Mutating a nanobody against a Xanthobacter phage tail assembly protein

The target was a phage tail assembly protein from Xanthobacter, or possibly one domain of it, with this sequence: MASTTITLDEPVLGHGGEIRTLTVREPKGHEFFEFGEPFSHARNPDGTIYSIEIDGVLKKYVAACVENAGEPELMRLCLADAMAVKDAVLGFFTGARLKNSAKSATS

The site combined a strand surface, including F39, H41, R43 and I49 to S51, with a helical stretch from D87 to A105.

The starting nanobody was: QVQLVESGGGLVQAGGSLRLSCAASGSDISTISMGWYRQAPGKQRELVAAILGRSTIGYADSVKGRFTLSRDNAKNTVYLQMNSLKPEDTAVYYCNVLGMDEYWGQGTQVTVSS

Co-folded model of the target and the binder:
Amino acid sequence: MASTTITLDEPVLGHGGEIRTLTVREPKGHEFFEFGEPFSHARNPDGTIYSIEIDGVLKKYVAACVENAGEPELMRLCLADAMAVKDAVLGFFTGARLKNSAKSATS
Amino acid sequence: QVQLVESGGGLVQAGGSLRLSCAASGSDISTISMGWYRQAPGKQRELVAAILGRSTIGYADSVKGRFTLSRDNAKNTVYLQMNSLKPEDTAVYYCNVLGMDEYWGQGTQVTVSS
Repeated sequence: MASTTITLDEPVLGHGGEIRTLTVREPKGHEFFEFGEPFSHARNPDGTIYSIEIDGVLKKYVAACVENAGEPELMRLCLADAMAVKDAVLGFFTGARLKNSAKSATS
Repeated sequence: QVQLVESGGGLVQAGGSLRLSCAASGSDISTISMGWYRQAPGKQRELVAAILGRSTIGYADSVKGRFTLSRDNAKNTVYLQMNSLKPEDTAVYYCNVLGMDEYWGQGTQVTVSS
């Protein structure tokens, strides 16, 4: 199971002292079945498309996948660090799509 | 309606470079998850590079370190810079919105000779 480490621009104080890094693990399959896609696209009636970050879903993945911090610490992250956590979660979904596509292409 | 037009393909010797373009019209793609796909004869279409949302980019292992995805929001265009090309990169290349199946264009042929 993969994980990534984020070095915080602005450390936050946790129960065991200062947190300088966050560990974000890859979402599990059962979490995907329960929470769903964290990012989607929709169409307007005129045929244009727009993106929807499904913030409620993304928040669930962040809460489940950040291993060394809870909601109080996460709520105190600066903007850049919060964006890095979001990007780490979304990066796992991109990676999973690329892995699945590569397996099909080699068959 | 949304249209995606691929261009920039061609014949190139192994070790060479090409830059593919995916020009979008009918919708702003600056925040849309986009992918570059390729399909070689007799094989399934494979995703080789993707941008999720504004900035999260990933690559298939077969192209990592050689291909670079970028997006120019002012031109509403996604690019794929392909360096160190190999004969196995020979395919028709397509772009599309990730997870959508109705915007496939005609693609652009890339042929890498030895």

Residues are numbered sequentially along each chain, not by an antibody scheme. Initially, the binder's CDR1 loop lay along the target strands, and its CDR3 met target H41, R43 and I49. In CDR2, L52 spanned target F39 and L90, while framework residues Q44, E46 and L47 rested against the helical stretch. All structures and binding outcomes here came from computation, not experiment.

The first mutant, T31R+G99D, ranked far better than the start and became the current lead. In CDR1, arginine kept a backbone hydrogen bond to target S51 and added packing against Y50. In CDR3, glycine had made no lasting contact, whereas aspartate formed a salt bridge with target R97, which binder L98 now also touched. Both covering an aromatic ring and pairing opposite charges plausibly helped, though their shares could not be separated.

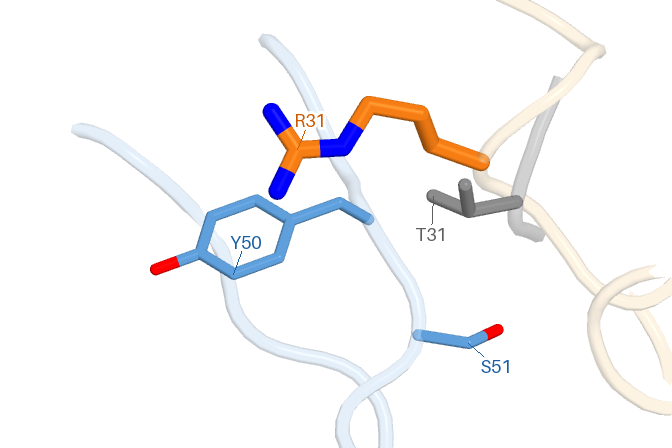
T31R is shown beside target Y50 and S51, with the old side chain gray, the new one orange and target residues blue. Throughout, dashed lines are the polar contacts of just the one model drawn; only those that persist from model to model count as bonds in the text.

R31W+E102Q scored far below the current lead. Tryptophan kept a backbone bond to target S51 but, despite its size, lost the packing on Y50, and binder S33 let go of target S51. In CDR3, glutamine reduced the salt bridge with target R43 to a hydrogen bond, probably a weaker attraction.

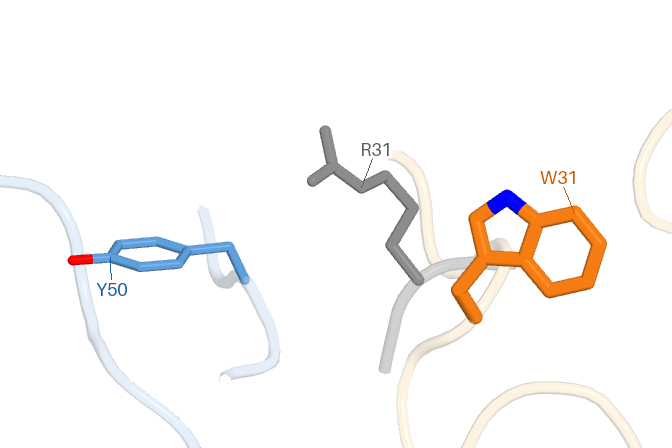
R31W is shown with target Y50.

R31S+T56S+D99G+E102D also ranked far worse. Serine 56 in CDR2 made new hydrogen bonds to target L90, G91 and T94, and the shorter acid at 102 still paired with target R43. However, binder positions 31 and 99 gave up target Y50 and R97, losses that apparently outweighed the new bonds.

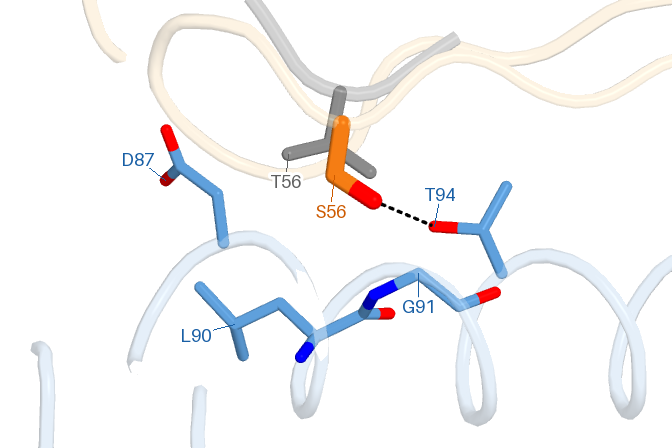
T56S appears among target D87, L90, G91 and T94.

I32L+S33A scored above the current lead and was carried forward. Isoleucine 32 had touched only target I49, while leucine, which branches farther from the backbone, reached Y50 too. Alanine 33 gave up serine's side-chain hydrogen bond to target S51 but retained the backbone one. This suggested that nonpolar fit along the strand mattered more than that hydroxyl.

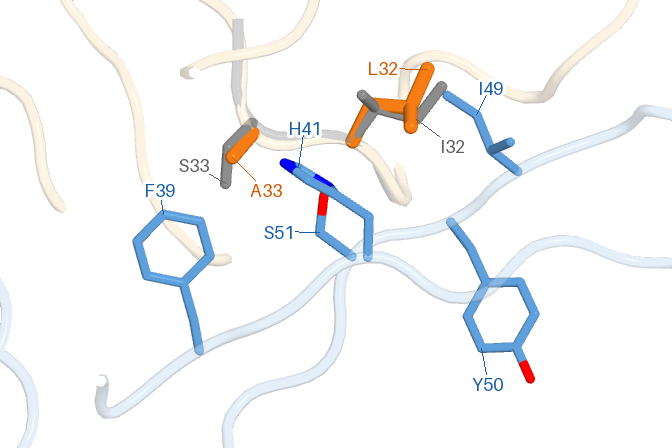
I32L+S33A is drawn with target F39, H41, I49, Y50 and S51.

With R31S+A33S+L52F+T56S, the design fell far below the new lead. Phenylalanine 52 extended leucine's contacts to target F93, T94 and R97. Meanwhile, binder residues 31 and 33 lost their backbone bonds to target S51, and binder L98 lost target H41 and R97. Broader contact with the helix seemingly could not repay loosening both CDR1 and CDR3.

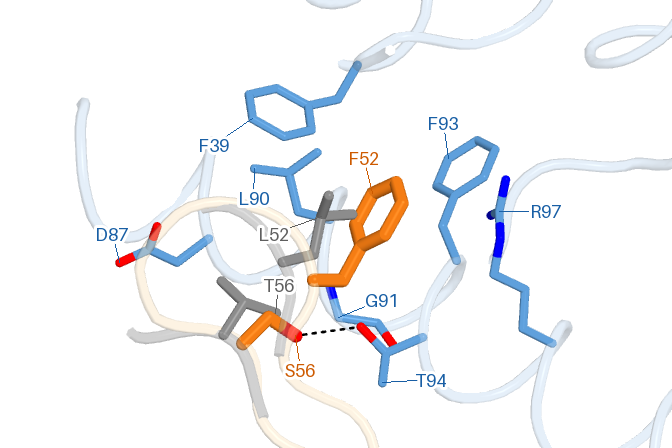
L52F+T56S is shown with target F39, D87, L90, G91, F93, T94 and R97.

A33K+G58H ranked far worse than the current lead. No reliable complex emerged, so the new contacts were unknown. Alanine 33 had been bonded to the target strand at S51, and glycine 58 in CDR2 had just grazed target T94 and L98. Either spot may have lacked room for a large side chain.

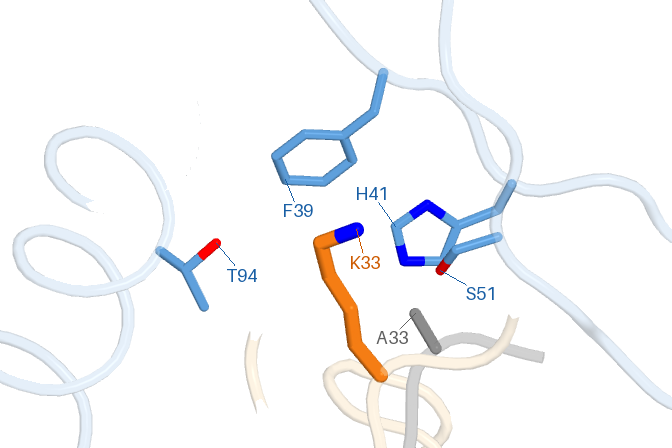
A33K appears with target F39, H41, S51 and T94.

Next, R31D+L52I+D99L+E102D scored far below the current lead. Isoleucine 52 and aspartate 102 preserved their predecessors' contacts, but aspartate 31 lost target Y50. Leucine 99 still lay against target R97 without being able to form a salt bridge, hinting that contact alone was no substitute for charge.

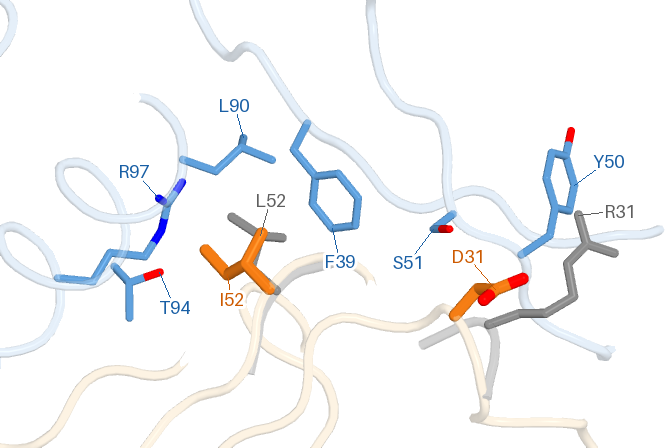
L52I+R31D is drawn with target F39, Y50, S51, L90, T94 and R97.

L32T+L52V+T56F+Y59T ranked far worse as well. Threonine 32 exchanged packing on target I49 and Y50 for a hydrogen bond to the I49 backbone, and phenylalanine 56 rested on target G91 instead of L90. Binder positions 52 and 59 kept much the same contacts. Poorer coverage of the target's hydrophobic side chains was a plausible cause.

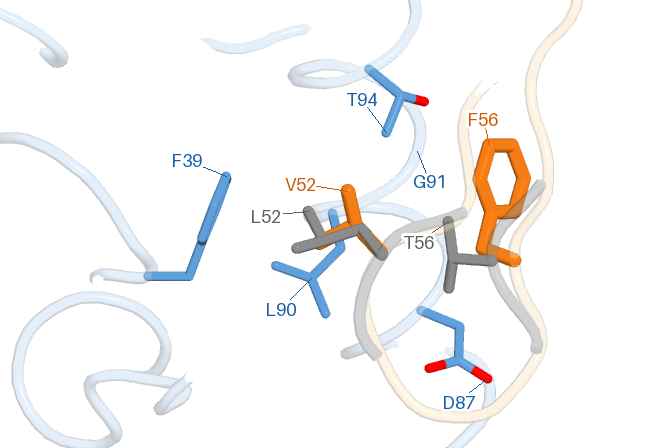
L52V+T56F is shown beside target F39, D87, L90, G91 and T94.

The CDR3 mutant L98A+M100I scored far below the current lead and could not be placed confidently on the target. Binder L98 had leaned on target R97 and bonded through its backbone to H41, which binder M100 also touched. Shortening one side chain and branching the other may have undermined a loop that linked the strand and helix surfaces.

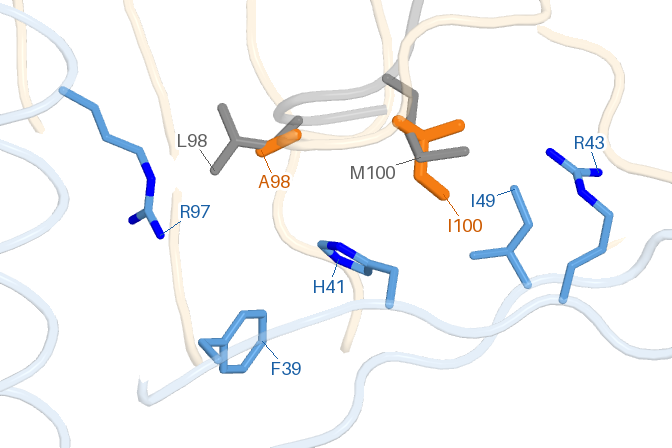
M100I+L98A appears with target F39, H41, R43, I49 and R97.

For A33P+V97F+D99K+E102Q, the ranking was again far worse. The CDR3 salt bridges vanished: lysine 99 brought a like charge near target R97, and glutamine 102 scarcely reached target R43. Proline 33, which has no backbone NH, settled against target F39 and H41 but lost the bond to S51, as did binder R31. Phenylalanine 97 kept target I49 but lost H41. Both charge pairing and backbone pairing probably contributed to the drop.

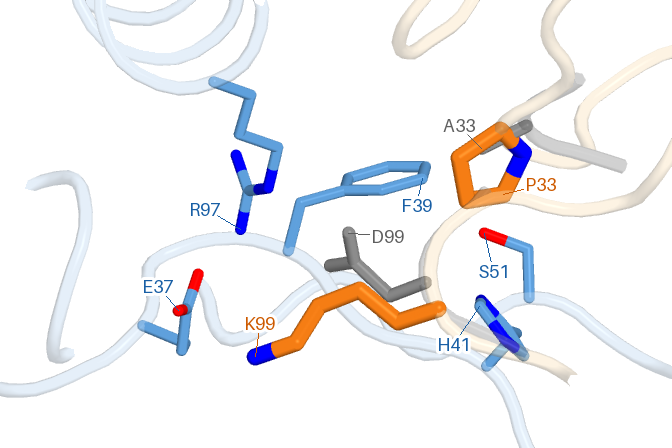
D99K+A33P is drawn with target E37, F39, H41, S51 and R97.

L32A+D99Q scored far below the current lead, with no dependable model of the complex. Alanine removed most of the side chain that had covered target I49 and Y50, and glutamine removed the charge that had paired with target R97. Either loss could have been responsible.

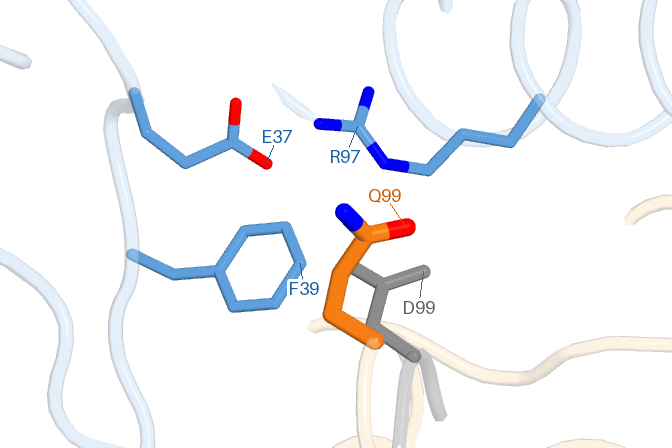
D99Q is shown with target E37, F39 and R97.

Y59P+D99N likewise ranked far worse and left the binder's placement uncertain. Asparagine resembles aspartate in size but cannot form a salt bridge with target R97. Binder Y59 had only brushed target L98, yet proline could have distorted the strand at the end of CDR2, so this was not a clean test of charge.

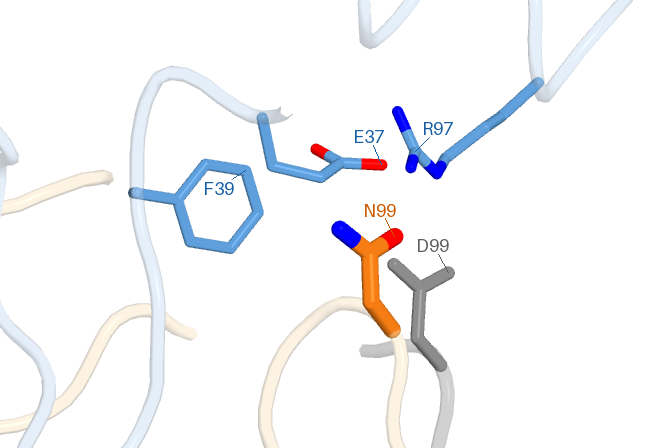
D99N appears beside target E37, F39 and R97.

G26Y+T56S scored about level with the current lead and was not kept. Tyrosine 26 in CDR1, like glycine, hardly met target T48. Serine 56 stayed against target L90 and bonded to the backbone of D87, while binder S55 also gained a bond to that residue and binder V97 lost target I49. The added hydrogen bonds brought no evident net gain.

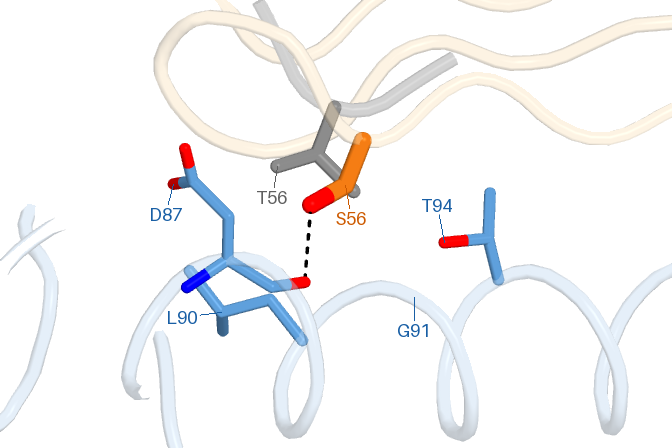
T56S is drawn with target D87, L90, G91 and T94.

L52Y+T56H+G58K+L98W ranked far worse, yielding no trustworthy arrangement on the target. Every mutation enlarged a residue facing the helix: binder L52 and T56 had met target L90, G58 had lain near target T94, and binder L98 had met target R97. Crowding was a reasonable guess, although no new contacts were available to confirm it.

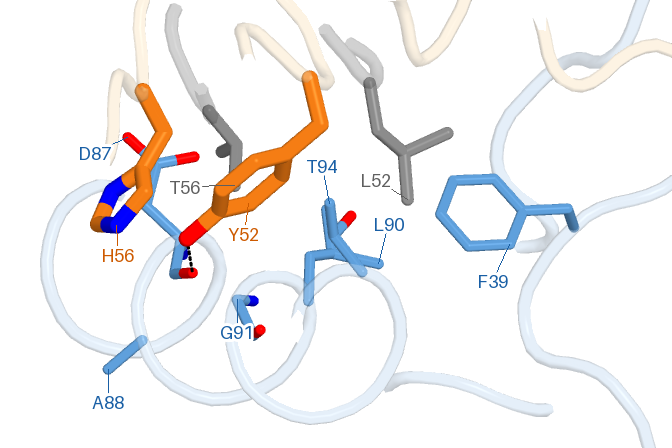
L52Y+T56H is shown with target F39, D87, A88, L90, G91 and T94.

The CDR2 mutant A50V+S55T+T56V+G58S ranked better and became the current lead. Valine 50 reached target T94 and L98, where alanine had made no consistent contact, and valine 56 kept target L90 while adding D87. Threonine 55 and serine 58 turned glancing approaches into hydrogen bonds with target D87 and T94, respectively. Binder L98 also gained target F39. Together, these small changes appeared to fill gaps along the helix without disturbing the other loops.

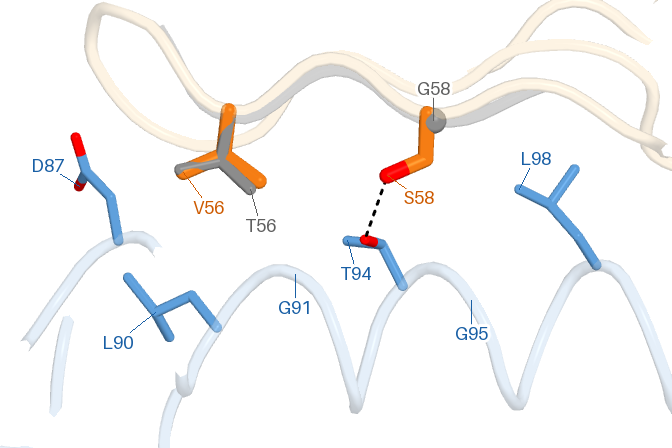
T56V+G58S appears with target D87, L90, G91, T94, G95 and L98.

R31S+A33S+V56G+S58G scored far below that lead. The glycines gave up packing on target D87 and L90 and the hydrogen bond to T94. In CDR1, serine 31 lost target Y50 and the S51 bond, while serine 33 bonded to target H41 instead of S51. The fit therefore seemed to suffer on both surfaces.

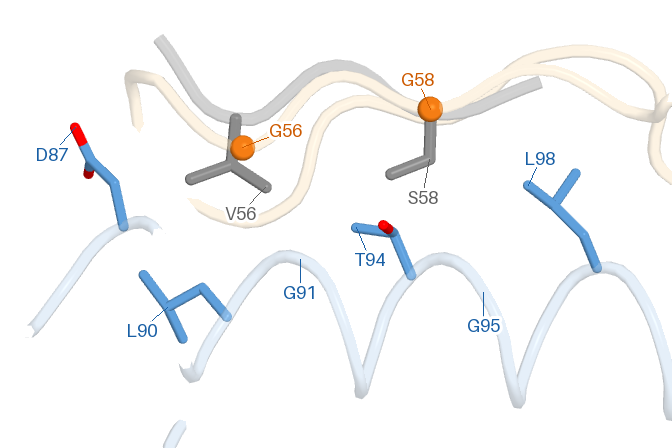
V56G+S58G is drawn with target D87, L90, G91, T94, G95 and L98.

S58H+L98I ranked far worse than the current lead. Histidine 58 lost the hydrogen bond to target T94, and isoleucine 98 left target F39 and R97 for T94, though its backbone bond to H41 survived. The whole binder shifted, with framework E46 and L47 losing their earlier packing. Bulk at 58 or altered branching at 98 may have forced the move.

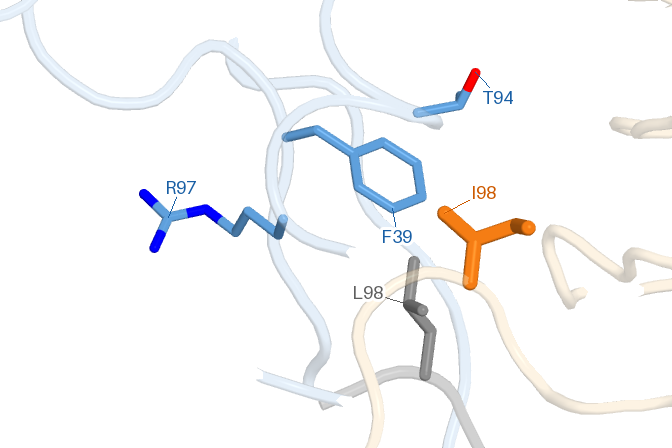
L98I is shown beside target F39, T94 and R97.

The best design overall carried T31R+I32L+S33A+A50V+S55T+T56V+G58S+G99D. It ranked far better than the start and had a confidently predicted interface. Its sequence was: QVQLVESGGGLVQAGGSLRLSCAASGSDISRLAMGWYRQAPGKQRELVAVILGRTVISYADSVKGRFTLSRDNAKNTVYLQMNSLKPEDTAVYYCNVLDMDEYWGQGTQVTVSS

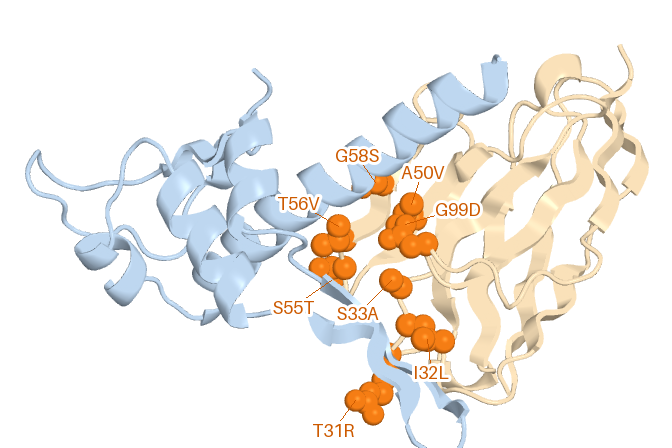
The final complex is shown with the target pale blue, the binder pale orange and side chains that differ from the start as orange spheres.

The predictions favored a binder that engaged the strands and helix together, although mutations always came in groups and each position's role remained an inference. In CDR1, they favored arginine at 31 and leucine at 32 to cover target Y50 and I49, with a small alanine at 33 and intact backbone bonds to target S51. In CDR3, they favored aspartate at 99 opposite target R97, an acid at 102 opposite target R43, and nonpolar V97, L98 and M100 around target F39, H41 and I49. In CDR2, they favored leucine at 52, compact valines at 50 and 56, and small hydroxyl side chains at 55 and 58 for target D87 and T94.

The predictions argued against replacing binder R31, L52, L98 or D99, since every mutant that did so ranked far worse. They also disfavored combinations containing lysine or proline at 33, a shortened side chain at 32, or bulky residues at 56 and 58. New contacts tended to pay off only when the backbone bonds to the strand and the salt bridges stayed in place.